User: The target is a Mor transcription activator family protein from Spartinivicinus.

Target sequence: MSIMNELTETIGEQAAIKLGQCLGGARLYIPRVIGKGHLITLAVGHEAANKIAARLSGQTIHFPTKNEFKELRNQLIRKEYINTKPSTGVSRADLVALKYALSRRQVFNIIGCRGRKIKISTSN

Starting nanobody, numbered sequentially: QVQLVESGGGLVQAGGSLRLSCAASGSLSGYDRYGWYRQAPGKERELVAAINEFFGNIYYADSVKGRFTISRDNAKNTVYLQMNSLKPEDTAVYYCAAPGEDSTDVYWGQGTQVTVSS

Backbone model:
Amino acid sequence: MSIMNELTETIGEQAAIKLGQCLGGARLYIPRVIGKGHLITLAVGHEAANKIAARLSGQTIHFPTKNEFKELRNQLIRKEYINTKPSTGVSRADLVALKYALSRRQVFNIIGCRGRKIKISTSN
Amino acid sequence: QVQLVESGGGLVQAGGSLRLSCAASGSLSGYDRYGWYRQAPGKERELVAAINEFFGNIYYADSVKGRFTISRDNAKNTVYLQMNSLKPEDTAVYYCAAPGEDSTDVYWGQGTQVTVSS
């Protein structure tokens, strides 16, 4: 099982992406107890850090690269875009843009809708 | 029960400033994802600024970049939009919004009118 898969199963995809923003590409020893001043705790909080220690302590971890975590984020964005149900007054792209604080252009680049805005008459 | 309540709208001369506030209550206590939308008459609602403190991202629409600043005061559960160098084209109803934990929910405020005169 890859380290990326271990992290996402241990702390979830959102927390793994956050961890990658801080520690992507790092090589780090995982102590049995991850204290509150530790880089992992500062990145993802005590609860997630304790789960990482429970599963991965006693070894040195080569974290996936920052680009690999960015790919994880983009995969999640694509999944959420497909599964988004339109709400009143906003498009699927706008909901994803709001949630991730990205531009509509960035969202369209991630999901692959190049050069055309499909006007889906979504309910509401 | 979640509520978003905007305040700080009003009438201002071009070149002036306003600060909008959005107070969040209920299950949004400690929430870290917000946006400001605006809607001018006859136009679609547009995302003006967004903040995702979980990932550390901030977005501004090109039309307001450099003039508007979104910020959050976690202790007060309040999101702000500082609007400087206002132009008549900024005239709109401004809405605070928070995305739900699933992608189907958006929590909207009631809106606050901003009118920028020449």

Expert: All structures and binding effects here are computed, and none has been tested experimentally.

User: How would changing the nanobody's phenylalanine 55 to tyrosine and asparagine 57 to isoleucine affect the interaction?

Expert: It is predicted to weaken it greatly, leaving no reliable pose. In the starting design, our baseline, CDR2's Phe55 rests against the target's Gln14, Ile17, Gln21 and Tyr100, while Asn57 hydrogen-bonds to the Tyr100 backbone. Isoleucine's side chain cannot make that bond, though either replacement could be responsible.

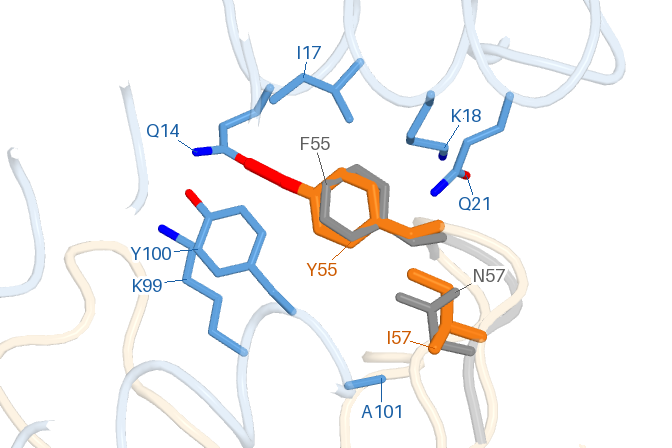
Phenylalanine 55 to tyrosine and asparagine 57 to isoleucine near target Gln21 and Tyr100, with old side chains gray, new ones orange and target residues blue. In every panel, a dashed line is a polar contact in that particular model; the text counts only contacts that most of the models share.

User: Do phenylalanine 54 to tyrosine and tyrosine 59 to asparagine help or hurt?

Expert: They help in the prediction, and this becomes the baseline. In CDR2, Tyr54 keeps phenylalanine's contacts with the target's Gln14 and Lys18. Asn59 gives up packing on Ala101, stays against Leu102 and Ser103, and hydrogen-bonds to the Ser103 backbone. A small amide may suit that loop, but the two effects cannot be separated.

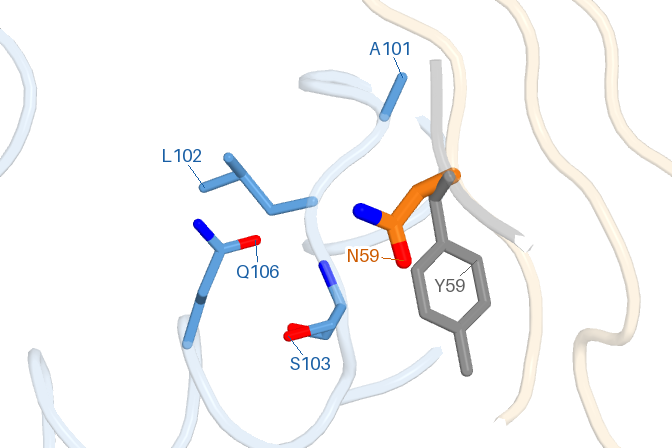
Tyrosine 59 to asparagine beside target Ala101, Leu102 and Ser103.

User: Assess whether proline 99 to valine and aspartate 105 to tyrosine damage binding.

Expert: They do; predicted binding suffers badly, and no dependable complex emerges. Pro99 in CDR3 sits against the target's Leu98 and Lys99, whereas Asp105 has no lasting contact. The pair might reshape CDR3, but the contacts don't settle the cause.

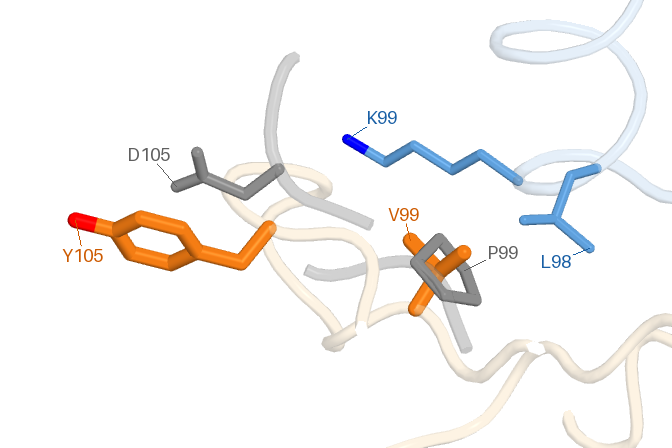
Proline 99 to valine and aspartate 105 to tyrosine, overlaid on the baseline pose near target Leu98 and Lys99.

User: Would phenylalanine 55 to tyrosine, asparagine 59 to glutamate and threonine 104 to tryptophan count as affinity-maturing?

Expert: No, predicted affinity erodes sharply, with the pose left uncertain. Glutamate's side chain cannot donate a hydrogen bond to the target's Ser103 backbone as asparagine can, and tryptophan puts a bulky ring where CDR3's Thr104 meets target Thr84. Either could matter, as could the added hydroxyl at 55.

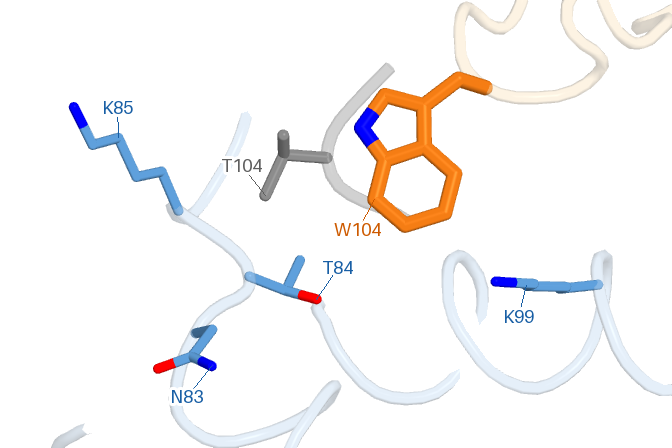
Threonine 104 to tryptophan, overlaid on the baseline pose near target Asn83, Thr84 and Lys85.

User: How would tyrosine 34 to valine with phenylalanine 55 to tyrosine change the interaction?

Expert: It would be much weaker, by prediction, with no trustworthy pose. CDR1's Tyr34 only grazes the target's Leu98, while Phe55 is nestled among Gln14, Ile17, Lys18, Gln21 and Tyr100. That makes 55 a suspect, though losing the ring at 34 could also alter the nanobody's own packing.

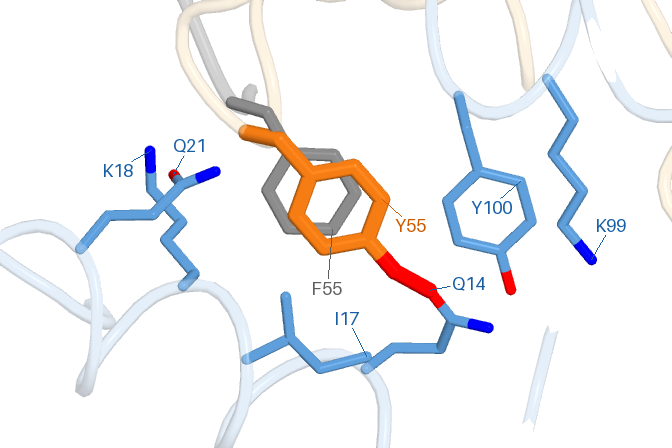
Phenylalanine 55 to tyrosine among target Gln14, Ile17, Gln21 and Tyr100.

User: Say whether arginine 33 to tyrosine, isoleucine 58 to valine and threonine 104 to tyrosine hurt or help.

Expert: They are predicted to hurt severely, and the nanobody finds no clear placement. CDR1's Arg33 brushes the target's Gln14 and Lys99, CDR2's Ile58 brushes Ala101, and Thr104 leans on Thr84. These are modest contacts to lose, so crowding by the new rings is one possible explanation.

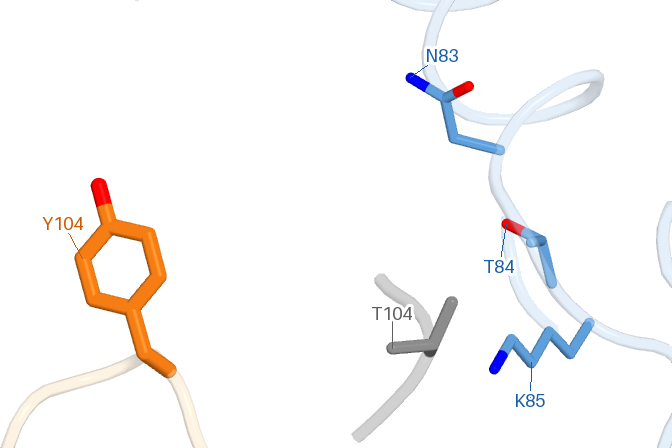
Threonine 104 to tyrosine, overlaid on the baseline pose near target Asn83, Thr84 and Lys85.

User: Do alanine 50 to glycine, asparagine 57 to glycine and glutamate 101 to leucine damage binding?

Expert: They do; modeled binding suffers, although a pose survives. In CDR2, the glycines give up most of Ala50's packing on the target's Leu98 and Ala101, along with Asn57's bond to the Tyr100 backbone. CDR3's residue 101 loses its backbone bond to Lys99.

Nanobody Arg33 and Tyr37 gain contacts, but framework Leu47 leaves target Ala97 and Leu98, and Phe55 loses its backbone bond to Gln21. Removing the CDR2 side chains plausibly loosens the fit.

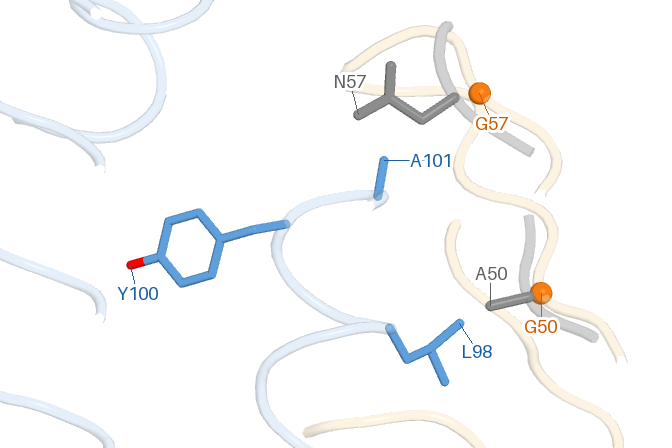
Alanine 50 to glycine and asparagine 57 to glycine beside target Leu98, Tyr100 and Ala101.

User: Would tyrosine 54 to leucine and alanine 97 to isoleucine mature affinity?

Expert: No, computed affinity falls steeply, without a credible pose. Tyr54 lies against the target helix at Gln14 and Lys18, where leucine may be a poor substitute for a flat ring. Ala97, at the base of CDR3, hardly reaches target Leu98, but enlarging it could also disturb the loop.

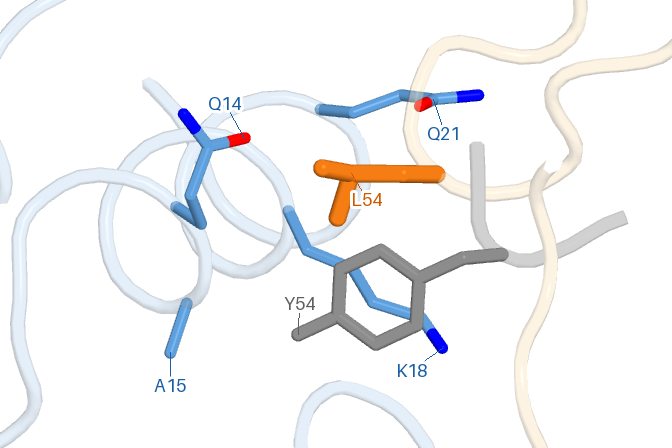
Tyrosine 54 to leucine beside target Gln14, Ala15 and Lys18.

User: What would tyrosine 54 to threonine and threonine 104 to tyrosine do to the interaction?

Expert: They are expected to weaken it drastically, leaving the complex unresolved. Threonine offers much less surface to the target's Gln14 and Lys18, and a large ring again replaces the small side chain beside Thr84. This step cannot tell those possible costs apart.

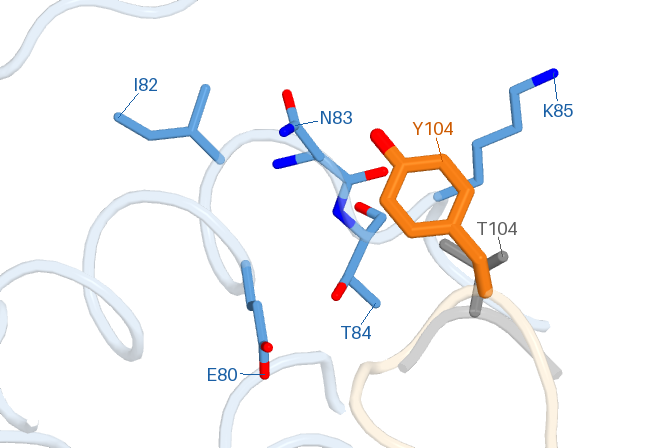
Threonine 104 to tyrosine, overlaid on the baseline pose near target Glu80, Asn83 and Thr84.

User: Does tyrosine 54 to proline with isoleucine 58 to leucine help or hurt?

Expert: It hurts heavily in the prediction, which yields no convincing pose. Proline removes the aromatic ring and constrains a backbone that hydrogen-bonds to the target's Lys18. That seems a likelier cause than the conservative replacement at 58, which only skims target Ala101.

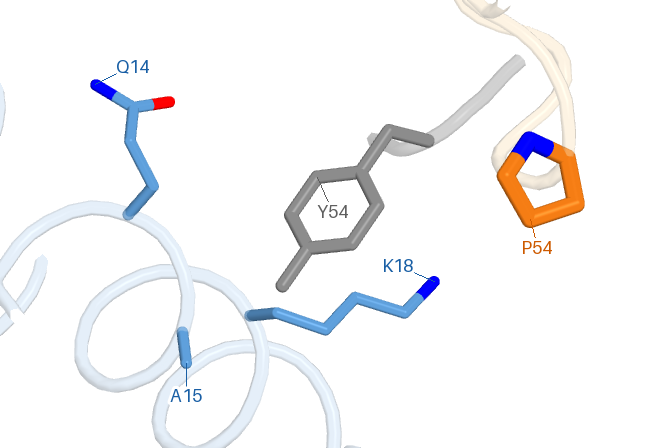
Tyrosine 54 to proline, overlaid on the baseline pose near target Gln14, Ala15 and Lys18.

User: Assess whether phenylalanine 55 to tyrosine and asparagine 59 to tyrosine damage binding.

Expert: They do; predicted binding declines, though the nanobody stays docked. Tyr55 gains a hydrogen bond to the target's Gln14 but stops packing on Lys18, and its neighbor Tyr54 bonds to the Ala15 backbone. Tyr59 regains target Ala101 but forfeits the Ser103 backbone bond. New hydrogen bonds do not guarantee a gain, perhaps because polar groups must shed water to form them.

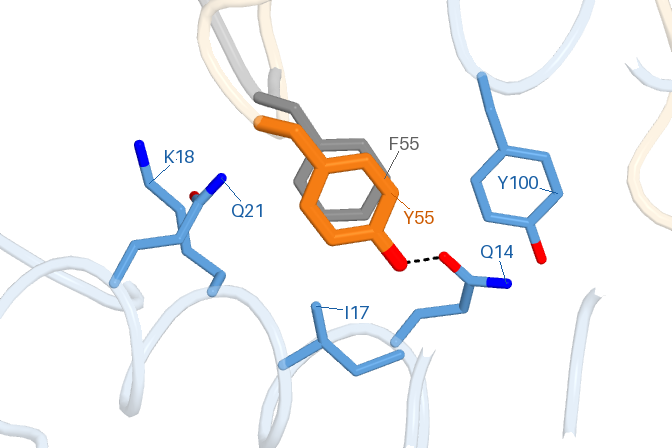
Phenylalanine 55 to tyrosine among target Gln14, Lys18, Gln21 and Tyr100.

User: Are tyrosine 34 to histidine, isoleucine 51 to valine and tyrosine 54 to leucine affinity-maturing?

Expert: No, they greatly erode predicted affinity, and no pose is well supported. Tyr34 and CDR2's Ile51 make only glancing contact with the target's Leu98 and Ala101, respectively. The shared feature with several earlier losses is removing the ring that covers target Gln14 and Lys18, which suggests that 54 needs an aromatic residue.

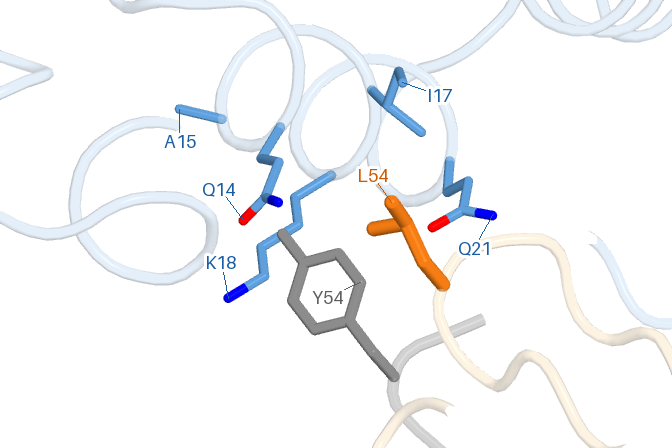
Tyrosine 54 to leucine near target Gln14, Lys18 and Gln21.

User: How would glycine 100 to arginine and glutamate 101 to leucine change the interaction?

Expert: They would strengthen it, according to the prediction, and both enter the baseline. In CDR3, Gly100 scarcely meets the target's Lys99, whereas Arg100 makes a backbone hydrogen bond to it. Leu101 keeps glutamate's backbone bond to that same lysine. The loop may be better positioned, outweighing the loss of Asn59's bond to target Ser103. Leu101 also appeared in a weaker design, so it is no guarantee by itself.

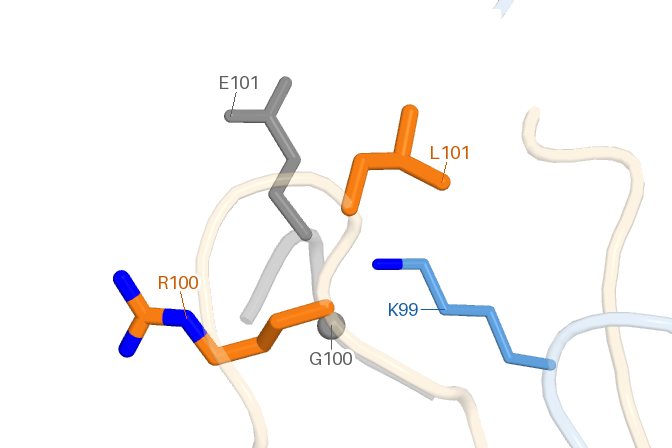
Glycine 100 to arginine and glutamate 101 to leucine beside target Lys99.

User: Say whether arginine 33 to alanine, tyrosine 34 to valine and proline 99 to valine hurt or help.

Expert: They help, as modeled, and all three are carried forward. Ala33 trades arginine's hydrogen bond with the target's Gln14 for packing on Lys99, possibly easing crowding or charge repulsion there. Val34 still grazes Leu98, and Val99 keeps proline's contacts with Leu98 and Lys99.

Elsewhere, Tyr54 gains target Ala15 and Asn59 gains Ala101, while Leu47 loses a backbone bond to Asp94 and Asn57 stops packing on Ala101. Both valines appeared in earlier large losses, so their surroundings seem to matter.

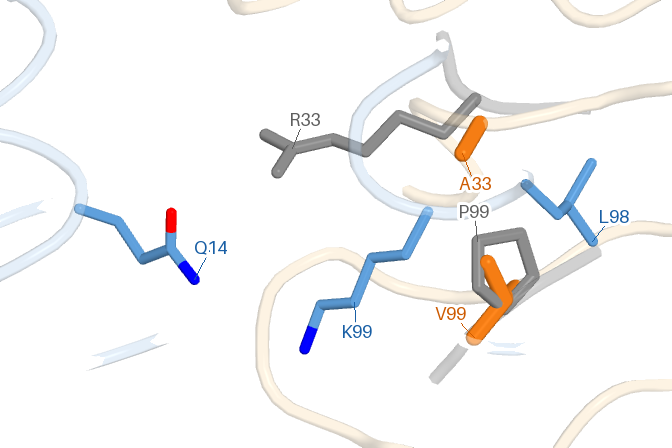
Arginine 33 to alanine and proline 99 to valine near target Gln14, Leu98 and Lys99.

User: Do tyrosine 31 to phenylalanine and phenylalanine 55 to tyrosine damage binding?

Expert: They don't; predicted binding is about stable, and the baseline stays. CDR1's residue 31 has no persistent target contact either way. Tyr55 keeps the packing and adds hydrogen bonds to the target's Gln14, but loses the backbone bond to Gln21. Tyrosine appears tolerated in this setting, without a net benefit.

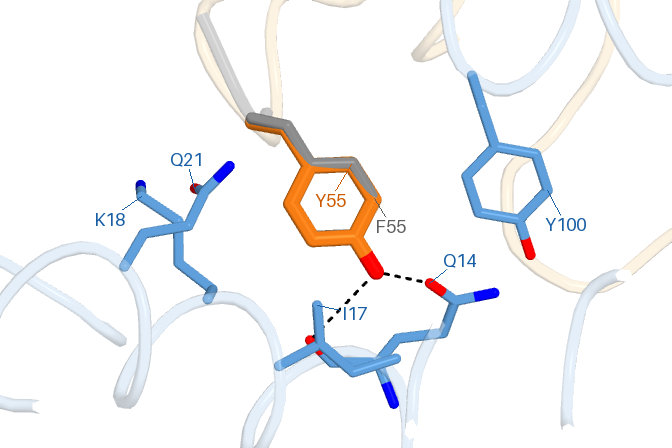
Phenylalanine 55 to tyrosine beside target Gln14, Ile17, Gln21 and Tyr100.

User: Would alanine 33 to tyrosine and alanine 97 to proline be considered affinity-maturing?

Expert: No, expected affinity drops sharply, with no reliable placement. Tyrosine may be too large where Ala33 fits against the target's Lys99, and proline could distort the strand entering CDR3, near target Leu98. Neither replacement is carried forward.

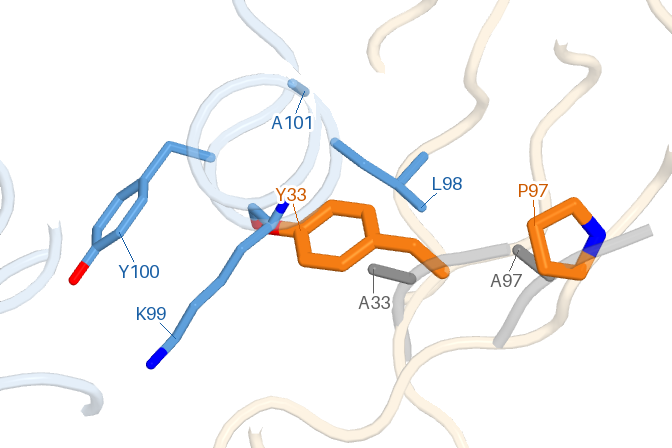
Alanine 33 to tyrosine and alanine 97 to proline near target Leu98 and Lys99.

User: Which design is best overall, and what does this target want?

Expert: The best carries Ala33, Val34, Tyr54, Asn59, Val99, Arg100 and Leu101. It has a confidently modeled interface and is predicted to bind far better than the start.

Its sequence: QVQLVESGGGLVQAGGSLRLSCAASGSLSGYDAVGWYRQAPGKERELVAAINEYFGNINYADSVKGRFTISRDNAKNTVYLQMNSLKPEDTAVYYCAAVRLDSTDVYWGQGTQVTVSS

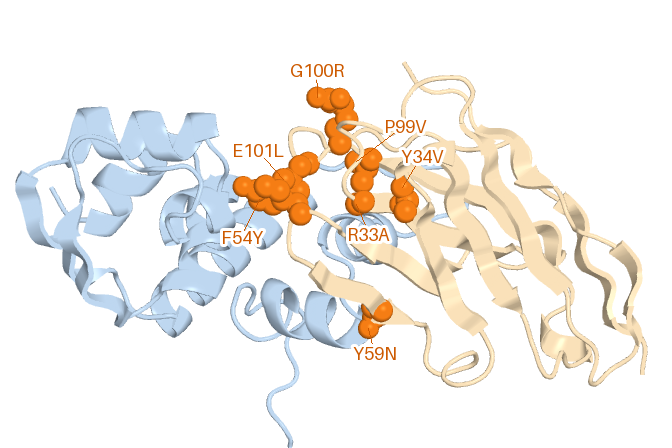
The final complex, with the target pale blue, the nanobody pale orange and side chains that differ from the start as orange spheres.

The predictions favor aromatic rings at nanobody positions 54 and 55, covering the target helix from Gln14 to Gln21 and reaching Tyr100. Tyrosine works at 54, and phenylalanine suffices at 55. Small amides suit the neighboring stretch: Asn52 and Asn57 bond to the backbones of target Lys99 and Tyr100, and Asn59 rests on Ala101 through Ser103.

The target's Leu98 calls for nonpolar packing, supplied by Tyr37, Leu47, Ala50, Val99 and Val106, while framework Trp108 covers target Val90 and Leu95. Target Lys99 is served by a small Ala33 and by CDR3 backbone bonds, which in the final model come from Leu101 and Ser103.

The predictions disfavor nonaromatic residues at 54, large rings at 33 or 104, replacing Asn57 or Ala97, and glycine at 50. Every step combines replacements, so these preferences are inferences about individual positions.